Editing a nanobody against PqqA binding protein

Target, PqqA binding protein (possibly one domain of it): MAQQDIYQLRRGWRLQWEAIQGCHVILYPEGMVKLSTTAGAILEQVDGRQSVADIIATLQRRYPGAETLTDDVVQFIEEARSNGWLTVKEVHCG

Starting binder, a 123-residue nanobody: QVQLVESGGGLVQAGGSLRLSCAASGSNFGINSMGWYRQAPGKERELVAAINSDGYTYYADSVKGRFTISRDNAKNTVYLQMNSLKPEDTAVYYCNFLKFRRGYIVERKGGYWGKGTPVTVSS

Computed backbone of the complex, before any changes:
Amino acid sequence: MAQQDIYQLRRGWRLQWEAIQGCHVILYPEGMVKLSTTAGAILEQVDGRQSVADIIATLQRRYPGAETLTDDVVQFIEEARSNGWLTVKEVHCG
Amino acid sequence: QVQLVESGGGLVQAGGSLRLSCAASGSNFGINSMGWYRQAPGKERELVAAINSDGYTYYADSVKGRFTISRDNAKNTVYLQMNSLKPEDTAVYYCNFLKFRRGYIVERKGGYWGKGTPVTVSS
């Protein structure tokens, strides 16, 4: 996974805030994914336009002093990709 | 073929305790995450507690401090110790496998569900 890659949610899957549960969830046909506050914040930035590097920069501005933020974003995006939650929209060459 | 059998439910007065058991058949119990769900009449099934293979736990706010999930890999069994029970805890309780990783829990609406074990807490 390159930090200049751009990701989006898999077609037919939706990110939603669940007020009763107090967290973000991903809704898919067979169920849902309940997200931590950090995972929800990361996925909120995945819009098919921002690269992984853009997402990291955005979250660093919003959460100054988050020492592990880069690692958290990279790790979560890689897990979400391997789980099939995200698809690559643009691959940056060069 | 994997089967899940819940047991240990019953009628108990408010303030009482119950211990639920979920026996799993099949291989690979020790590498899977397990959760306890409950469904009150007219409500959707909700996750109340989960435990992953590393022993990390999750609790819903409504039960935190009162319920304890644990597992015994040698017996392929997950437990839910329920203390200080309230009438609001009345529901049918189910166990199931789920994916529980740092930062997220994956829940399924469909698929296999056991019969559950009913718990009634009287005031």

Residues were numbered sequentially along each chain, without an antibody scheme. The site comprised a target strand (G31 to L35), its flanking loops and a helical face including D72, Q75, F76, E79 and N83. The binder's CDR3 lay along the strand, pairing backbone to backbone with target E30, M32, K34 and S36. Every structure and binding effect here came from computation, with nothing measured. Each step edited the template, meaning the best binder so far.

1. The edits were K to R at position 99 and Y to D at position 104, in CDR3. Both old residues hydrogen-bonded to target N83, and Y104 also rested against target V33 and W85. In simulations, the variant was predicted to bind less favorably than the template. It had no reliable pose. Putting a charge on that hydrophobic patch was a plausible cost, though the edits were not separated.

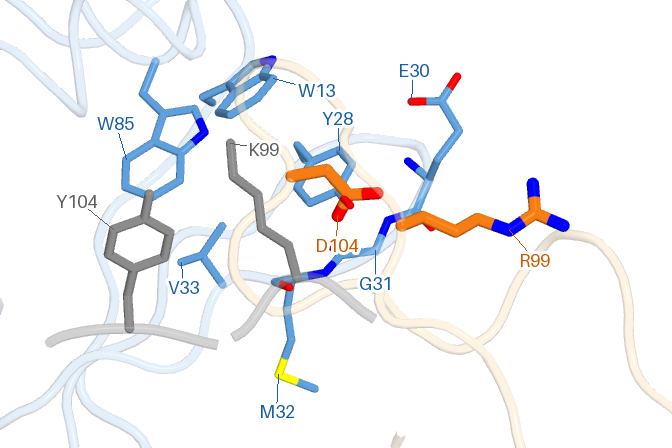
Y104D and K99R laid onto the earlier pose near target V33 and W85, with old side chains gray, new ones orange and target residues blue. Each close-up shows one of several predicted models, with close polar atoms joined by dashes; the text follows the consensus of the predictions, so the two can differ.

2. K became L at position 109, where the CDR3 lysine had lain against target E30 and G31 and shared a backbone hydrogen bond with E30. This form was predicted to grip less tightly. Its placement was uncertain. Lysine's positive charge may have suited the acidic E30 better than leucine did.

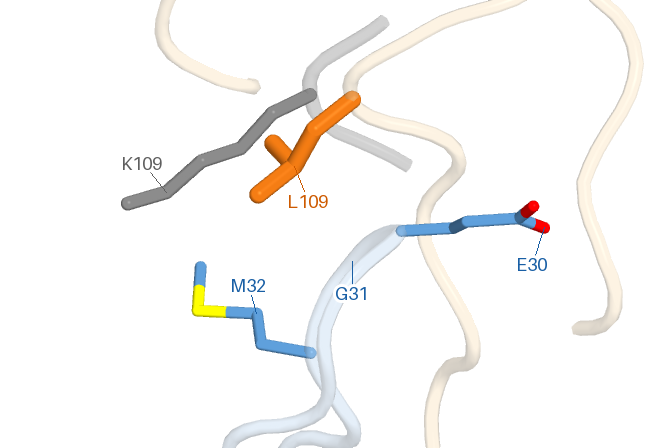
K109L beside target E30, G31 and M32.

3. K became E at position 99, replacing a hydrogen-bond donor to target N83. The computed verdict was detrimental. No dependable pose emerged, but an acid may have been unwelcome near the target's acidic helix.

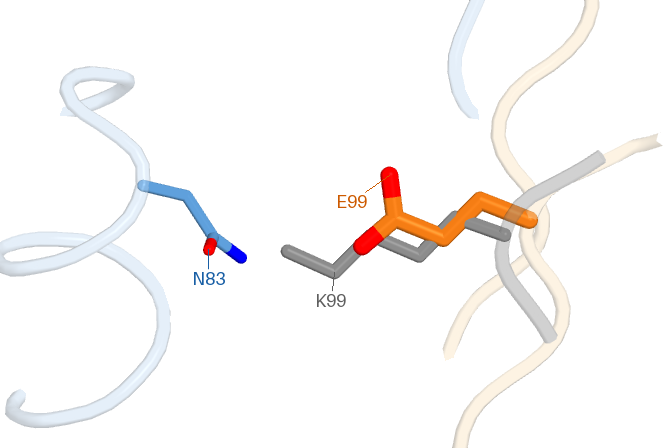
K99E beside target N83.

4. The CDR3 edits were R to Y at position 102 and R to P at position 108. R102 had grazed target E79, while R108 had brushed target Y28, E30 and G31. With both edits, the modelled grip was worse. The complex was poorly defined. Either lost positive charge or proline's backbone constraint could have been responsible.

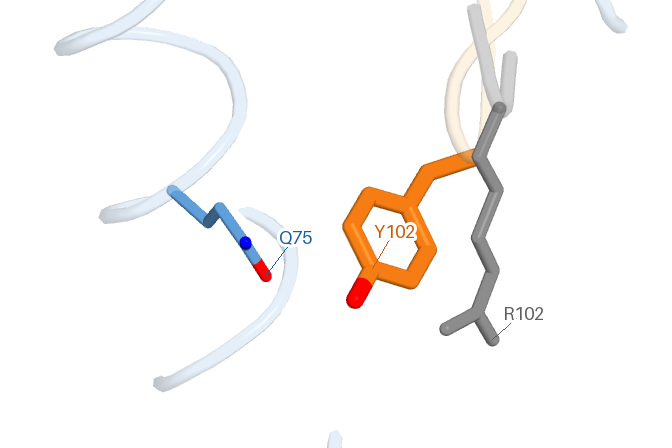
R102Y beside target Q75.

5. R became K at position 102, keeping the charge of a residue only marginally in touch with target E79. In the modelled complex, this variant was predicted to bind more favorably, and it became the template. K102 held no persistent target contact, so the contacts did not explain the gain.

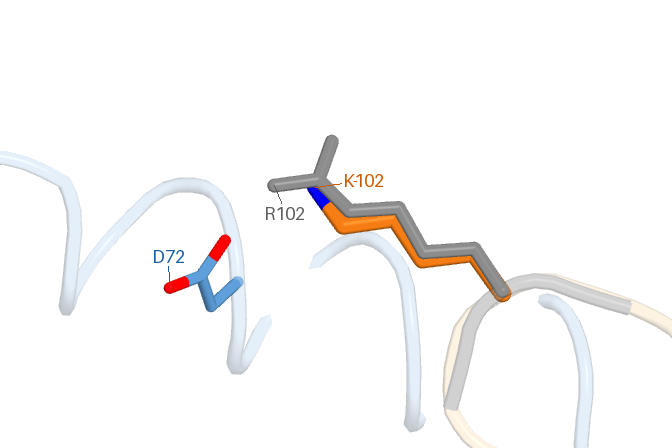
R102K beside target D72.

6. Y became P at position 104. The tyrosine had packed against target V33, E79 and W85 and hydrogen-bonded to E79 and N83. The proline form was predicted to grip far less tightly. No pose could be trusted. Proline lacks the aromatic ring, the hydroxyl and a backbone NH, so it probably sacrificed packing and hydrogen bonding together.

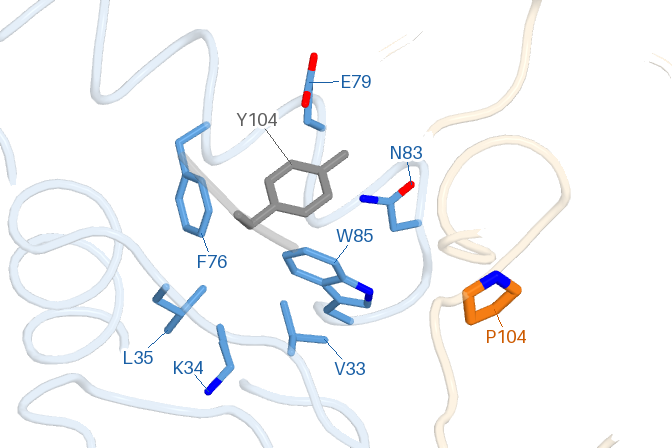
Y104P laid onto the earlier pose near target V33, E79, N83 and W85.

7. The edits were N to K at position 32, in CDR1, and G to Y at position 103, in CDR3. N32 had no lasting target contact, and G103 bonded to target S36 through its backbone. The computed verdict was beneficial, and both edits entered the template. Y103 kept the S36 bonds, packed against target D72, Q75 and F76, and hydrogen-bonded to D72 and Q75. Binder V106 also picked up packing on target W85, while K32 stayed uninvolved. Reaching the helix looked the likelier cause, although neither edit was tried alone.

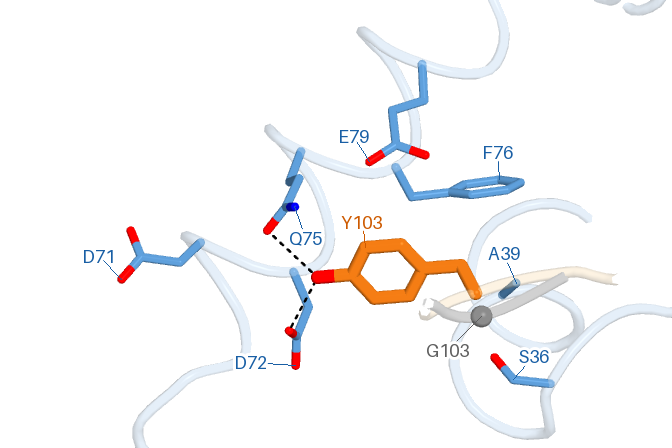
G103Y among target S36, D72, Q75 and F76.

8. Y became D at position 103, and E became V at position 107, also in CDR3. Y103 had spanned target S36 and the helix. E107 had bonded through its backbone to target Y28 and M32 and formed a salt bridge with target K34. With these edits, the modelled grip was worse. D103 touched only S36, V107 packed on M32 and K34 without the bridge or Y28 bond, and binder V106 lost target W85. A short acid probably suited the acidic helix poorly, and K34 had lost its charge partner.

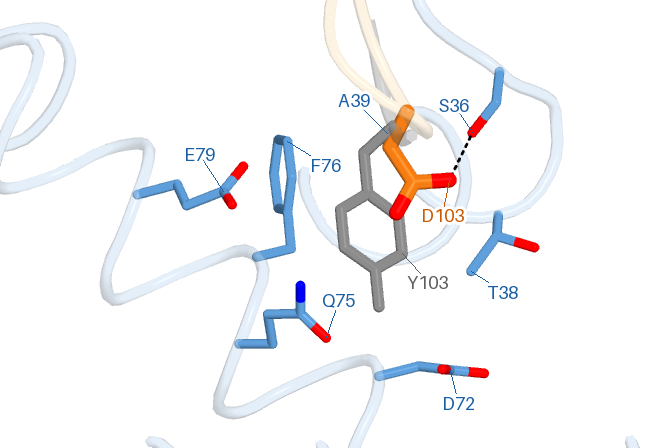
Y103D near target S36, D72, Q75 and F76.

9. The edits were Y to D at position 58, in CDR2, and V to Y at position 106, in CDR3. Y58 had leaned on target K34, and V106 on target V33 and W85. In simulations, the variant was predicted to bind far less favorably than the template. It found no convincing pose. Tyrosine may have been too bulky for the valine's space, though its effect was not isolated.

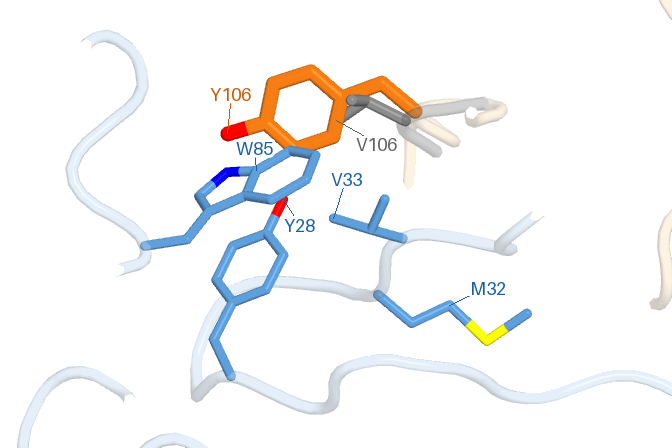
V106Y among target Y28, M32, V33 and W85.

10. Y became D at position 58, and K became P at position 102. In this template Y58 rested on target K34, and K102 had a salt bridge with target D72. This form was predicted to grip less tightly. P102 merely skimmed target S36, and D58 formed a salt bridge with K34 while binder E107 lost its own. The likely balance was one bridge swapped and another forfeited.

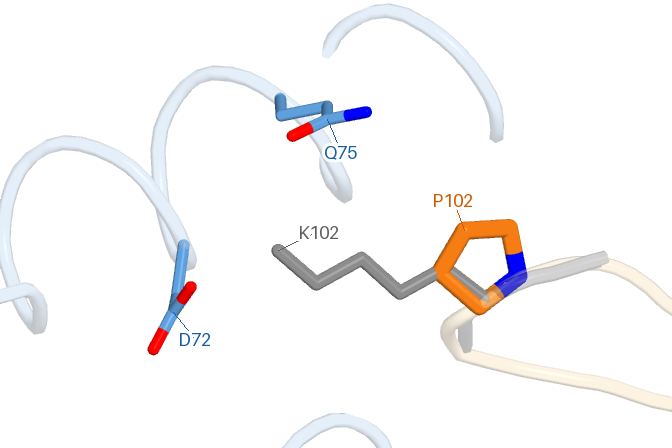
K102P near target D72 and Q75.

11. The edits were Y to L at position 103 and Y to N at position 104. Together these tyrosines had covered target V33, W85 and the helix from D72 to N83. The computed verdict was strongly detrimental. The binder's position was unresolved, presumably because the smaller side chains could not replace the rings' broad packing and the hydroxyls' reach.

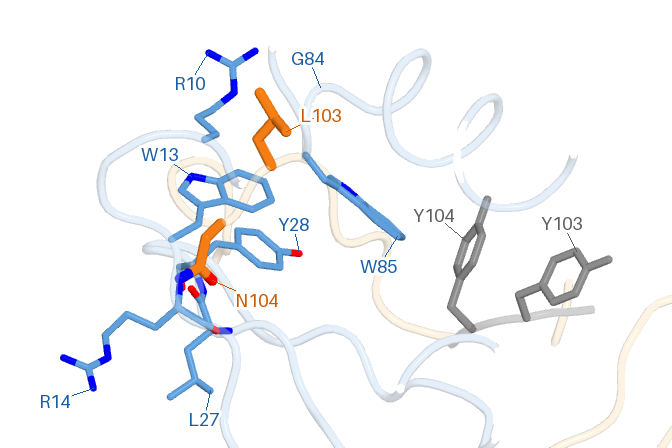
Y103L and Y104N laid onto the earlier pose, with target W13, Y28 and W85 among the residues drawn.

12. Y became L at position 58, replacing the ring that lay against target K34. With this edit, the modelled grip was worse. L58 made no sustained target contact. Leucine apparently offered the lysine neither an aromatic face nor an opposite charge.

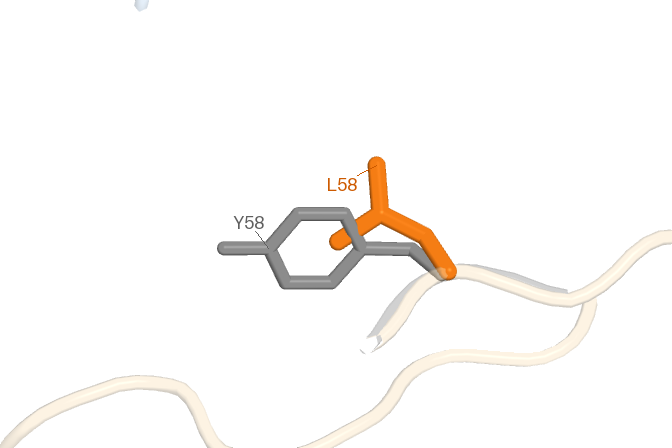
Y58L with the old binder laid onto the new pose and no target residue near enough to draw.

13. The edits were K to L at position 99 and V to T at position 106. K99 had hydrogen-bonded to target N83, and V106 had packed against target V33 and W85. The variant's computed binding was far less favorable than the template's. L99 had no stable contact, and T106 only grazed target Y28, M32, V33 and W85. Threonine resembles valine in shape, so its polarity may have hurt on this hydrophobic surface, alongside the changes at position 99.

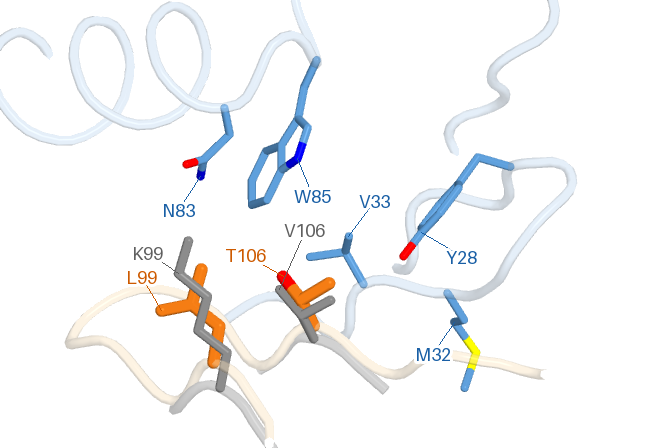
V106T and K99L near target V33, N83 and W85.

14. R became Y at position 101, and K became V at position 102. In CDR3, R101 had lightly touched target E79, and K102 had paired with target D72. This form was predicted to grip far less tightly. It lacked a well-defined pose. Removing positive charge opposite the acidic helix was a reasonable explanation.

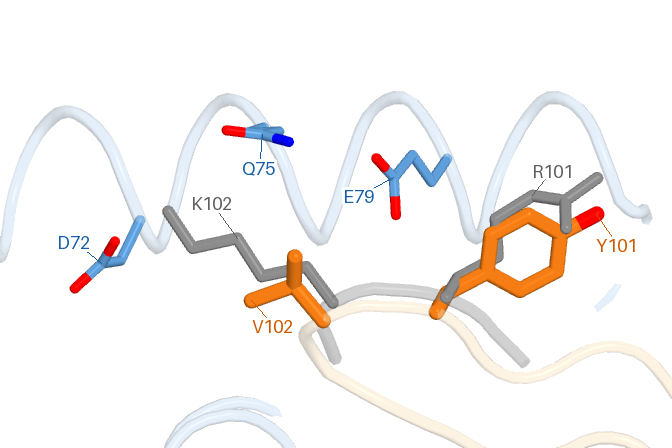
K102V and R101Y near target D72, Q75 and E79.

15. The edits were Y to D at position 58 and E to V at position 107. Both old residues had packed on target K34, with E107 supplying the salt bridge and backbone bonds to target Y28 and M32. With this pair, the modelled grip was far better, and the variant became the template. D58 took over the bridge, while V107 packed on M32 and kept its backbone bond there. Binder L47 and A60, in the framework, gained contacts with target Q21, and binder Y59 gained a backbone hydrogen bond to K34. The Y28 bond and binder K99's bond to target N83 disappeared. Each edit had appeared earlier in losing combinations, so they may have been complementary, giving K34 a single acidic partner and M32 a hydrophobic neighbor. Neither was tested alone.

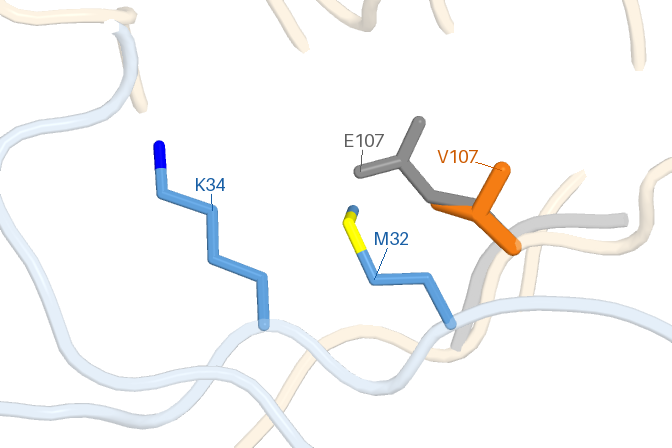
E107V beside target M32 and K34.

16. Y became R at position 103, where the tyrosine had contacted target S36, D72, Q75 and F76. In simulations, the variant was predicted to bind about as favorably as the template, which was retained. R103 kept the S36 bonds, formed salt bridges with target D72 and E79, hydrogen-bonded to Q75 and packed on F76. Binder V107 gained a backbone bond to target Y28, but binder Y104 lost its hydrogen bond to E79 and V106 its packing on target W85. Gains and losses seemed to cancel.

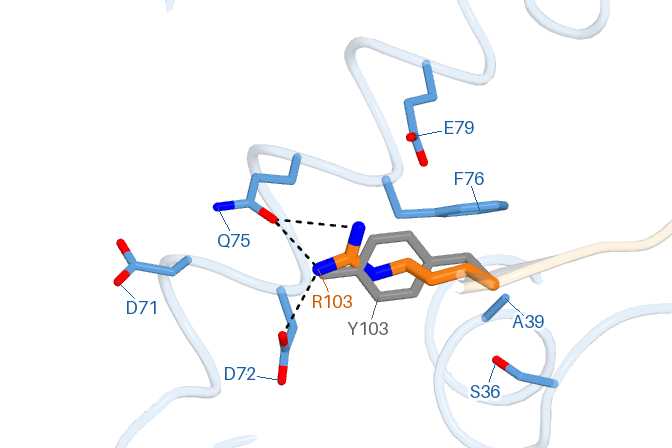
Y103R among target S36, D72, Q75, F76 and E79.

The best design came from step 15, with a confidently modelled interface and far better predicted binding than the start. It carried N to K at position 32, Y to D at position 58, R to K at position 102, G to Y at position 103 and E to V at position 107.

Final binder: QVQLVESGGGLVQAGGSLRLSCAASGSNFGIKSMGWYRQAPGKERELVAAINSDGYTDYADSVKGRFTISRDNAKNTVYLQMNSLKPEDTAVYYCNFLKFRKYYIVVRKGGYWGKGTPVTVSS

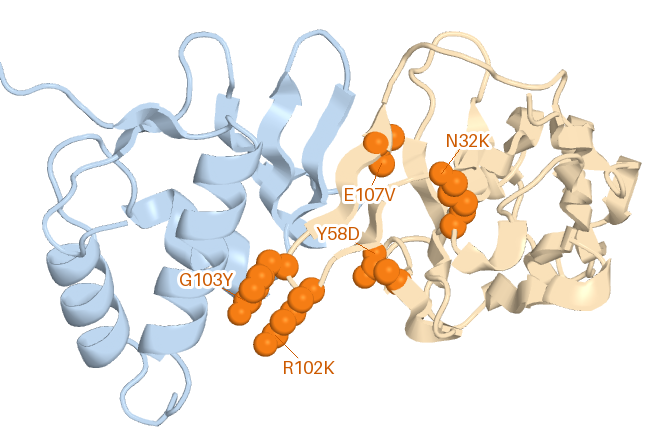
The final complex, with the target pale blue, the binder pale orange and side chains differing from the start as orange spheres.

The predictions favored a CDR3 whose backbone at positions 103, 105, 107 and 109 paired with target S36, K34, M32 and E30. They favored tyrosine or arginine at 103 to reach the helix, tyrosine at 104 over target V33, F76 and W85, and a compact hydrophobic residue at 106. Aspartate at 58 for target K34 did best together with valine at 107 for target M32. Positive side chains were worth keeping at 99, 101, 102 and 109, though the evidence for 101 came only from a paired edit. Designs fared worse with proline in CDR3, acids facing the helix, smaller residues at 104, tyrosine or threonine at 106, or leucine at 58, often in combinations that left the blame shared.